User: How can a small protein grip a site where a strand's backbone and greasy side chains lie beside charged helical residues? The target is a bacterial peptidase S9 prolyl oligopeptidase catalytic domain-containing protein.

Target sequence: MAHDVKMLIEQLLCEGQLFDVGGCPAFLIMPAGKAESSPSPWVWYAPTKLADHPSPDHAWMFRQFLEAGFAIAGVDVGESYGNPQGRAVYAAFYETLCAQYGLSERACLFPQSRGGLMLYNWASEHARCVACIAGIFPVGDLRSYPGLKTACGAYGMSEDELAACLPEHNPVDRLAPLAKAGVPILHLHGDSDTVVPIEQNSGELARRYSKLGGTMELLIVPGKGHEIIPEFFECQALVDFVIRHAG

Starting 70-residue minibinder: GTLLFRYEYNPDTNEITVTIIDLDDGDEVEVVIDLDDPDSEVVVDRSGLRIEIDLDDEGRLRRRPTRTSV

Modelled complex:
Amino acid sequence: MAHDVKMLIEQLLCEGQLFDVGGCPAFLIMPAGKAESSPSPWVWYAPTKLADHPSPDHAWMFRQFLEAGFAIAGVDVGESYGNPQGRAVYAAFYETLCAQYGLSERACLFPQSRGGLMLYNWASEHARCVACIAGIFPVGDLRSYPGLKTACGAYGMSEDELAACLPEHNPVDRLAPLAKAGVPILHLHGDSDTVVPIEQNSGELARRYSKLGGTMELLIVPGKGHEIIPEFFECQALVDFVIRHAG
Amino acid sequence: GTLLFRYEYNPDTNEITVTIIDLDDGDEVEVVIDLDDPDSEVVVDRSGLRIEIDLDDEGRLRRRPTRTSV
């Protein structure tokens, strides 16, 4: 049992469960008083690493979603960096949640940091399944984080081979299906983030998405970096965005 | 304070309009970025704010936008 997820569930005073899908551990937190007759709206959090993500640092934001009637879920695909194997598990996870747990067929995606690679790469292939994307300094470009040298092993490729196929694996190069589907996007990002530079990630994503006909919002927190602080993790604007756009 | 950026693309002019709102005081400025000018620097002076934006020839940021009081 992962300590951080268990501690988070206890703080939220909600029913949570752990299960396996595609050989990967997953969690689901259900809101109190769920109605059996309607699909539950839900937030898909990434990256899920049950030992440390999500954690009590997410308690305020998750409480807001649960009180609004949202379920919250995630699956630990390891250090996939958005690779095809992780995306296949994501597809199975989505089907399980919809078919077995009665969740909405249009998920609200919540990418944090490297979870941007995971969720955006799945979402670009499943745009009709996405209600909205609301992220906290999410990675949009493999070249910026973790760098192709670090990522290529997860893709079963050399660095040069991965560089040659970025249109199939790099979020900022794959936004067109999301824009065509009209998926609303909001990112929170610090302008001093040296781990996930805003220029290559949220900034570049916002410009490309808008050029494709998408309307995107970017909340920039001045002077802040890749940090666990209330401006990112207790942001009412992010919560309101998800509730407004829930499928 | 926290800055809200909203991006809107105009395909007729090949420009991106970025509306920037300071959420602490509601101050709002608009920056128009001409994607046909790869070395453009846009200075917006409203309420003493200067915002510098530097793009490559594909419209990518080459450095983070900066906000200064002038």
């Amino acid at each position: 049992m992962a300590h951080d997820v268990k501690m988070l569930i206890e703080q939220l005073l909600c029913e949570g469960q752990l299960f396996d899908v595609g050989g990967c551990p997953a969690f689901l937190i259900m809101p109190a008083g769920k109605a059996e007759s309607s699909p539950s709206p839900w937030v898909w959090y990434a990256p899920t690493k049950l030992a440390d993500h999500p954690s009590p640092d997410h308690a305020w934001m998750f409480r807001q979603f649960l009180e609004a009637g949202f379920a919250i879920a995630g699956v630990d695909v390891g250090e996939s960096y958005g690779n095809p194997q992780g995306r296949a598990v994501y597809a199975a996870f989505y089907e399980t949640l919809c078919a077995q747990y009665g969740l909405s067929e249009r998920a609200c995606l919540f990418p944090q940091s490297r979870g941007g690679l995971m969720l955006y790469n799945w979402a670009s292939e499943h745009a009709r399944c996405v209600a909205c994307i609301a992220g906290i300094f999410p990675v949009g470009d493999l070249r910026s984080y973790p760098g192709l040298k670090t990522a290529c092993g997860a893709y079963g490729m050399s660095e040069d081979e991965l560089a040659a196929c970025l249109p199939e694996h790099n979020p900022v190069d794959r936004l067109a299906p999301l824009a065509k589907a009209g998926v609303p996007i909001l990112h929170l990002h610090g302008d001093s983030d040296t781990v996930v530079p805003i220029e290559q990630n949220s900034g570049e994503l916002a410009r490309r998405y808008s050029k494709l006909g998408g309307t995107m919002e970017l909340l920039i927190v001045p002077g802040k970096g890749h940090e666990i602080i209330p401006e990112f993790f207790e942001c009412q604007a992010l919560v309101d965005f998800v509730i407004r756009h829930a499928g | 304070g926290t800055l809200l950026f909203r991006y809107e693309y105009n395909p007729d002019t090949n420009e991106i309009t970025v509306t920037i709102i300071d959420l602490d005081d509601g101050d709002e400025v608009e920056v128009v970025i001409d994607l046909d000018d790869p070395d453009s620097e846009v200075v917006v002076d409203r309420s003493g704010l200067r915002i510098e934006i530097d793009l490559d020839d594909e419209g990518r940021l080459r450095r983070r936008p900066t906000r200064t009081s002038v």

Advisor: It must make up for the water it strips from polar groups while fitting the nonpolar ones. All structures and binding effects here come from computational prediction, not laboratory testing. Each trial is compared with the parent, the best design so far.

User: Would L4D with E8R be a step backward for this binder?

Advisor: Yes, predicted binding worsens. Both substitutions change the charge of the binder's first strand, but neither design docks reliably, so contacts cannot explain it. The starting design remains the parent.

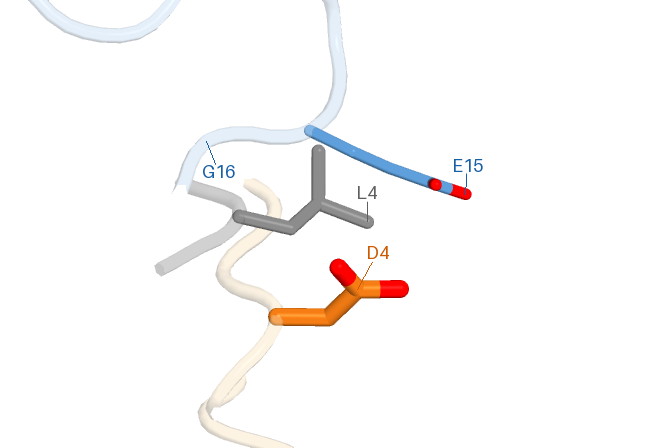
L4D near target E15 and G16, with the old binder overlaid on the new pose (old side chain gray, new orange, target blue). The close-ups each come from a single predicted structure, whose polar contacts are dashed; only those that persist from model to model count as bonds in the text.

User: Does R6Q with G59R strengthen or weaken the complex?

Advisor: It greatly strengthens the modelled complex, and both carry forward. A defined pose appears, with binder Q6 lying against target E217 and hydrogen bonding to it. Binder R59, in the sixth strand, makes no consistent contact yet, though either substitution could be responsible.

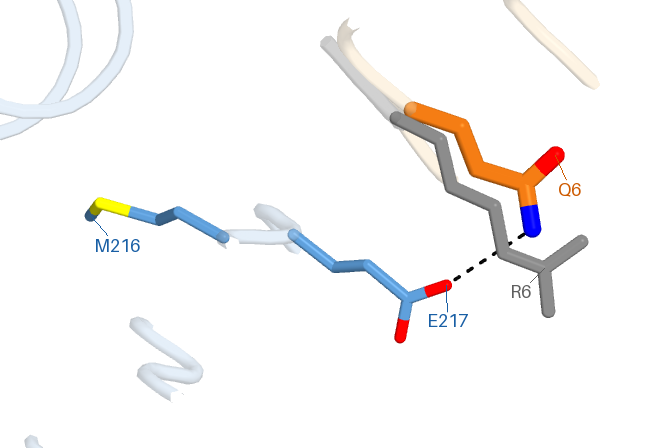
R6Q beside target M216 and E217.

User: Quick question: do Y7F and R63F make it bind better?

Advisor: Yes, predicted binding rises sharply, giving a new parent. Binder F7 keeps tyrosine's contacts with target A206 and L218. Binder F63 reaches target L218 and I220, whereas arginine had no stable partner, so covering this nonpolar patch plausibly helps. The pose also shifts: binder R60, L61 and R62 meet target Q200, R207 and E199, respectively, while binder F5 stops packing against target L218.

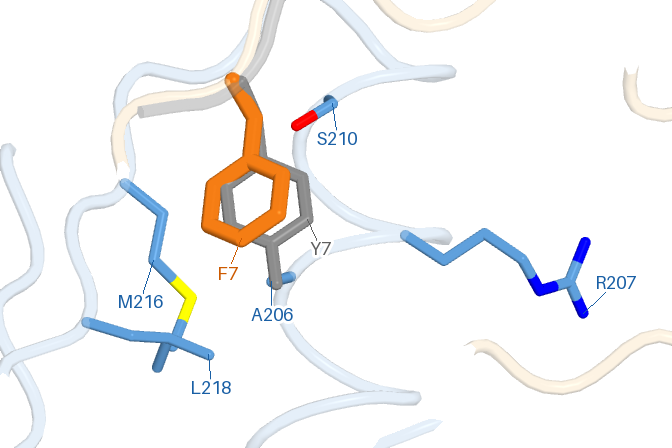
Y7F among target A206, R207, S210, M216 and L218.

User: Would F5Y, V18I and L61I be a step backward?

Advisor: No, a predicted step forward, and all three stay. Binder residue 5 still shares a backbone hydrogen bond with target L218 and rests on I220. Binder residue 61 still touches target R207, and residue 18, in the second strand, still has no lasting target contact. These contacts leave the gain unexplained.

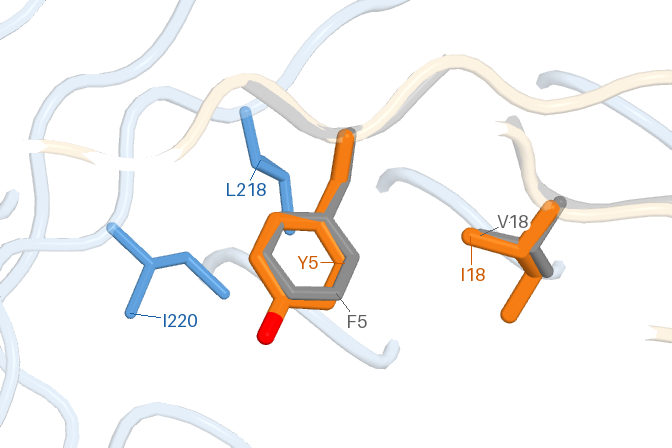
F5Y and V18I, with target L218 and I220.

User: Do T2I and Q6S strengthen or weaken the complex?

Advisor: They weaken it in the prediction, so the parent stands. Binder loop residue 2 extends its reach from target L219 to V221 and E231, but serine loses glutamine's hydrogen bond to target E217, perhaps because it is too short. The pose moves, separating binder F63 from target G203 and binder P65 from target P222.

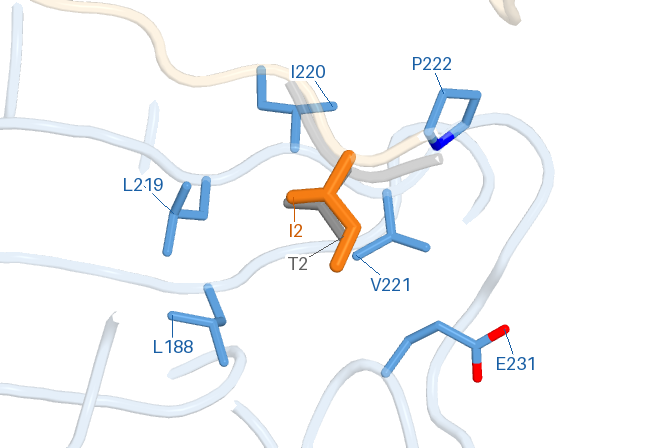
T2I near target L219, V221 and E231.

User: Does T2I with N14D and P65A improve binding?

Advisor: No, predicted binding stays about the same, and the parent is kept. Binder I2 adds target V221. Binder D14 forms a salt bridge with target K211, which asparagine only grazed. Binder A65 trades proline's packing against target D191 for a backbone hydrogen bond and still touches P222. Extra contacts need not bring a net gain.

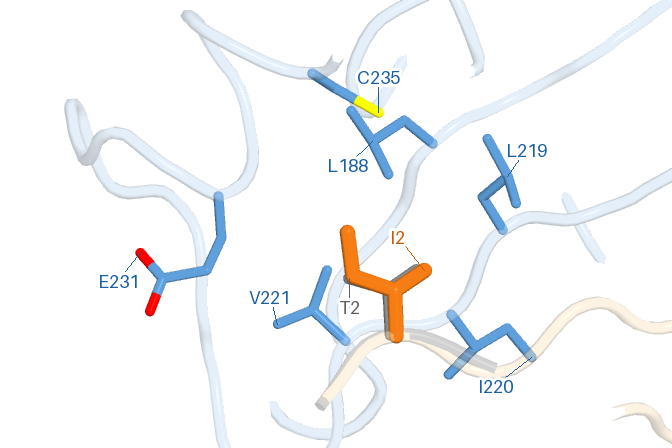
T2I with target L219, V221, E231 and C235.

User: Would L3Y and F63Y set the binder back?

Advisor: Yes, computed binding worsens greatly, and neither is kept. Binder residue 3 retains its backbone bond to target I220 and its contact with P222. In the parent, binder F63 nestles among target I198, G203, L218 and I220; tyrosine keeps only I220. Its hydroxyl may fit poorly in this nonpolar patch, although L3Y could also contribute.

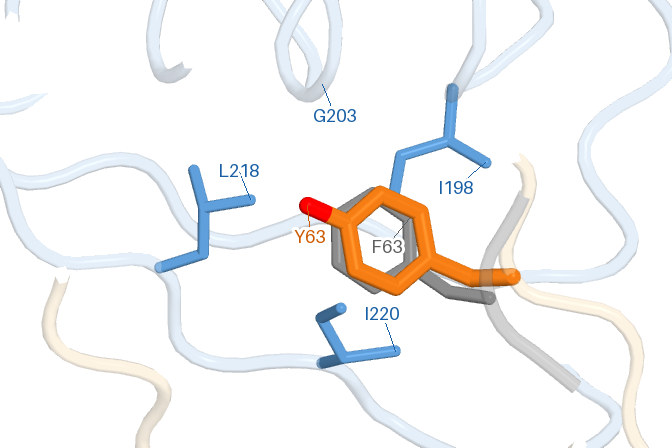
F63Y with target I198, G203, L218 and I220.

User: Is the complex stronger or weaker with Y9L and R62V?

Advisor: Much weaker, by prediction, so both are dropped. Binder residue 9 keeps target K211 but loses S210, and binder V62 only brushes target E199, where arginine rested. The shorter side chains may lack reach. Binder F7 gains a backbone bond to target M216, but binder L3 and P65 leave target P222, and binder L4 leaves target E217.

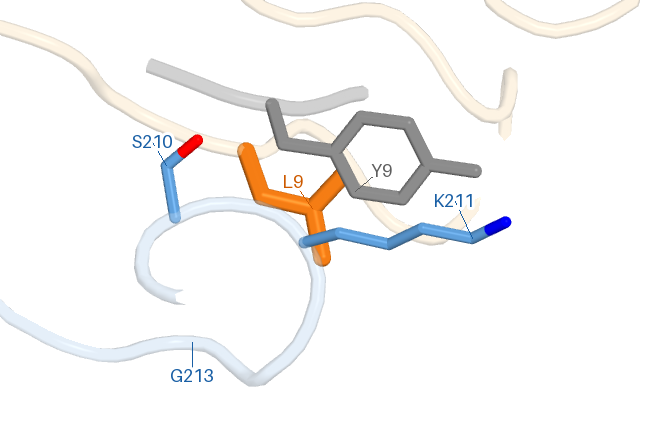
Y9L near target S210, K211 and G213.

User: Do L3V, Y5S and F63R make it bind better?

Advisor: No, it is predicted to bind far worse, and the parent stays. No reliable pose remains. Binder L3, Y5 and F63 had covered the surface around target I220 and P222, so shrinking two and charging the third probably removes too much nonpolar packing.

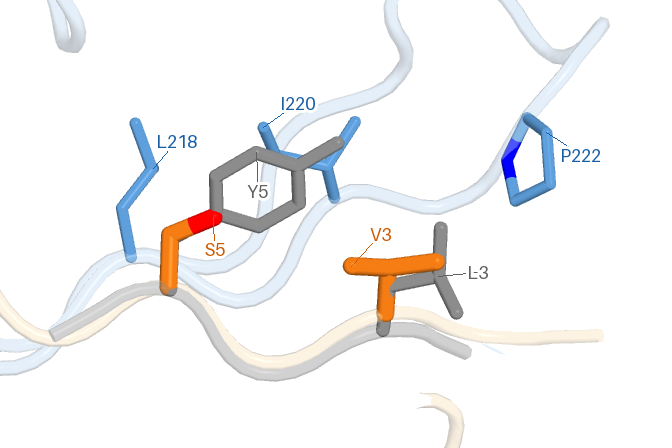
Y5S and L3V with target L218, I220 and P222.

User: Would F7I, Y9F and L35V be a step backward?

Advisor: Yes, a large one in the prediction, so none carries forward. In the parent, binder F7 touches target A206 and L218, binder Y9 touches target S210 and K211, and binder loop residue L35 also meets K211. The variant cannot be placed with confidence. Losing a ring, a hydroxyl or some reach could each matter.

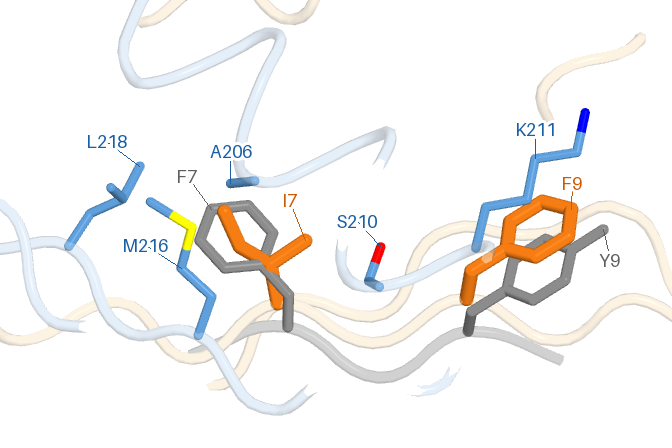
F7I and Y9F with target A206, S210, K211 and L218.

User: Does T2I with L4R strengthen or weaken the complex?

Advisor: It weakens the modelled complex, leaving the parent in place. Binder I2 again adds target V221. Binder R4 keeps leucine's contact with target L219 and now forms a salt bridge with E217, while binder Q6 loses its hydrogen bond to that glutamate. That bond also vanishes in the Q6S trial, suggesting it matters, though both trials include T2I.

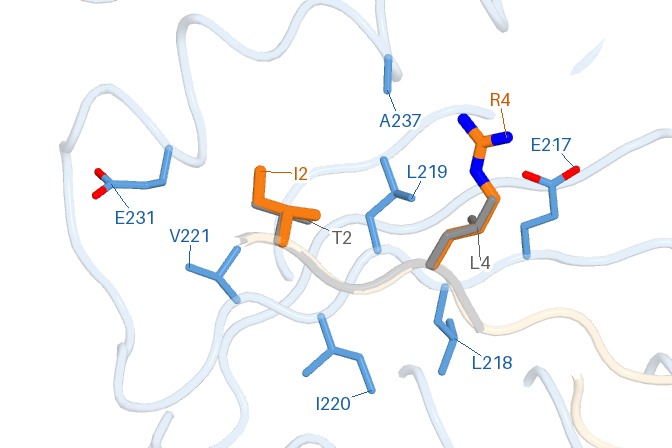
T2I and L4R near target E217, L219 and V221.

User: Quick question: do L23F, L35F and R60K improve binding?

Advisor: No, expected binding falls steeply, and all are discarded. In the binder's loops, F23 settles against target L219 and A237, where leucine only skimmed L219, and F35 adds target R207 to K211. Binder K60 exchanges target E199 for a salt bridge with E204 but approaches the positive R208. Meanwhile binder F63 loses target G203 and L218, and binder L3 loses target P222. Peripheral gains may come at the expense of central packing.

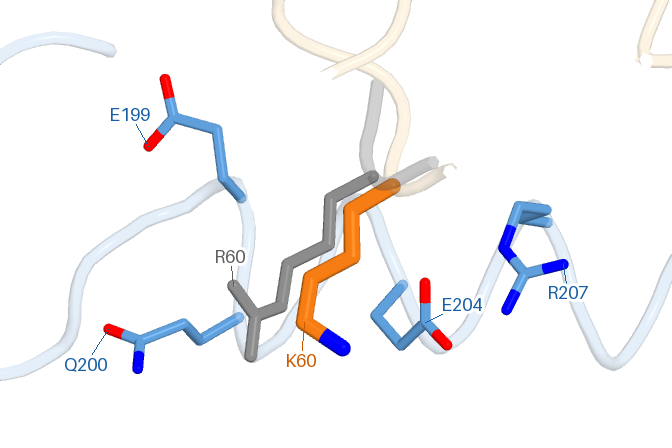
R60K among target E199, Q200, E204 and R207.

User: Would L3N, L35A and F63A set it back?

Advisor: Yes, predicted binding is far worse, so the parent holds. Binder N3 keeps the backbone bond to target I220 but loses P222, and binder A63 leaves phenylalanine's patch, probably a costly loss. The pose shifts, and binder residues 60 to 62 lose packing contacts. New interactions, including a backbone bond from binder A35 to target R207 and a salt bridge from binder D36 to target K211, do not compensate.

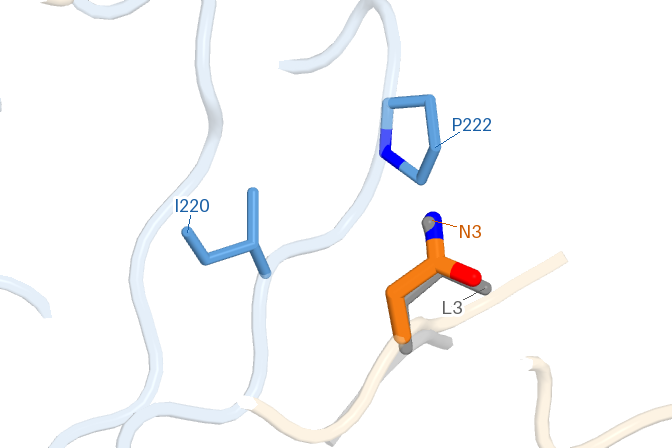
L3N beside target I220 and P222.

User: Do Y5I and F63I strengthen or weaken the complex?

Advisor: They greatly weaken the predicted complex and are not kept. Binder residue 5 retains its contacts, but binder I63 touches only target I220, losing I198, G203 and L218. Being hydrophobic seems insufficient here: phenylalanine's broad ring may be needed to span the patch, though Y5I may share the blame.

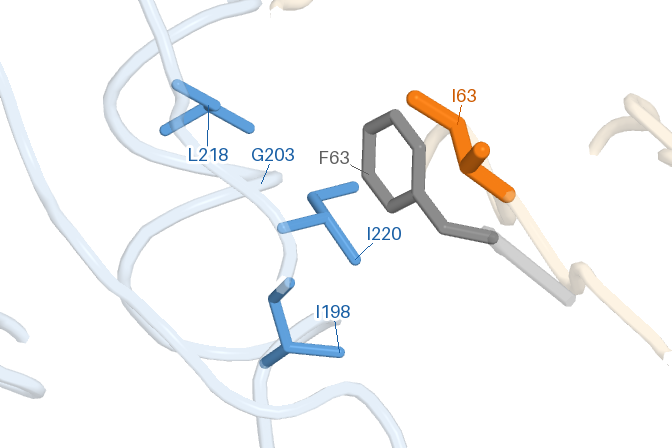
F63I with target I198, G203, L218 and I220.

User: Do R60D and P65V make it bind better?

Advisor: No, computed binding is much worse, and both are dropped. Binder D60 keeps target E199, loses Q200 and brings negative charge near E204, which probably repels it. Binder V65 keeps target P222 but loses D191, and binder L3 slips off P222.

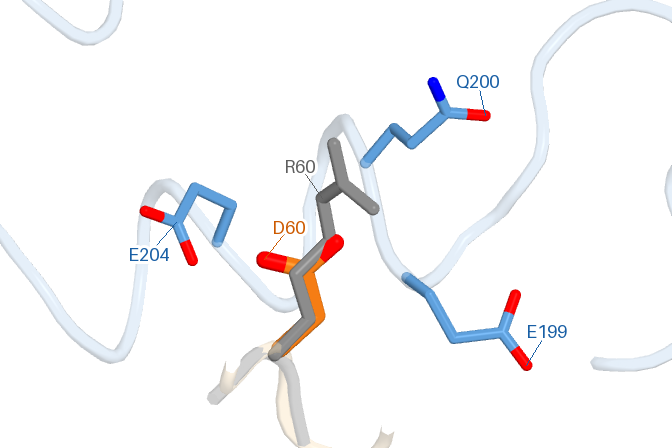
R60D near target E199, Q200 and E204.

User: Which design comes out best, and what does this target want?

Advisor: The design carrying F5Y, R6Q, Y7F, V18I, G59R, L61I and R63F. It is predicted to bind far better than the start, with a confidently modelled interface.

Its sequence: GTLLYQFEYNPDTNEITITIIDLDDGDEVEVVIDLDDPDSEVVVDRSGLRIEIDLDDERRIRFRPTRTSV

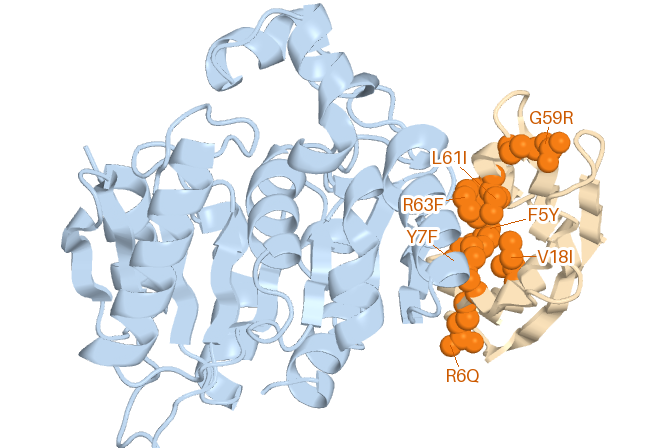
The final complex, with the target pale blue, the binder pale orange and side chains that differ from the start as orange spheres.

The predictions favor a binder strand paired with the target's strand, with backbone hydrogen bonds from binder L3 and Y5 to target I220 and L218. Along it, they favor leucine at 4 against target L219, glutamine at 6 bonding to target E217, and aromatic rings at 7 and 9 against the target helix from A206 to K211.

On the binder's sixth strand, they favor phenylalanine at 63 across target I198, G203, L218 and I220. Around it sit long, positive side chains at 60 and 62 near target E199, an aliphatic one at 61 against target R207, and proline at 65 by target D191 and P222.

Because the substitutions come in groups, each positional preference is an inference. The predictions argue against smaller or more polar residues at binder position 63, negative charge at 60, and extra peripheral contacts that disturb the central packing or the hydrogen bond to target E217.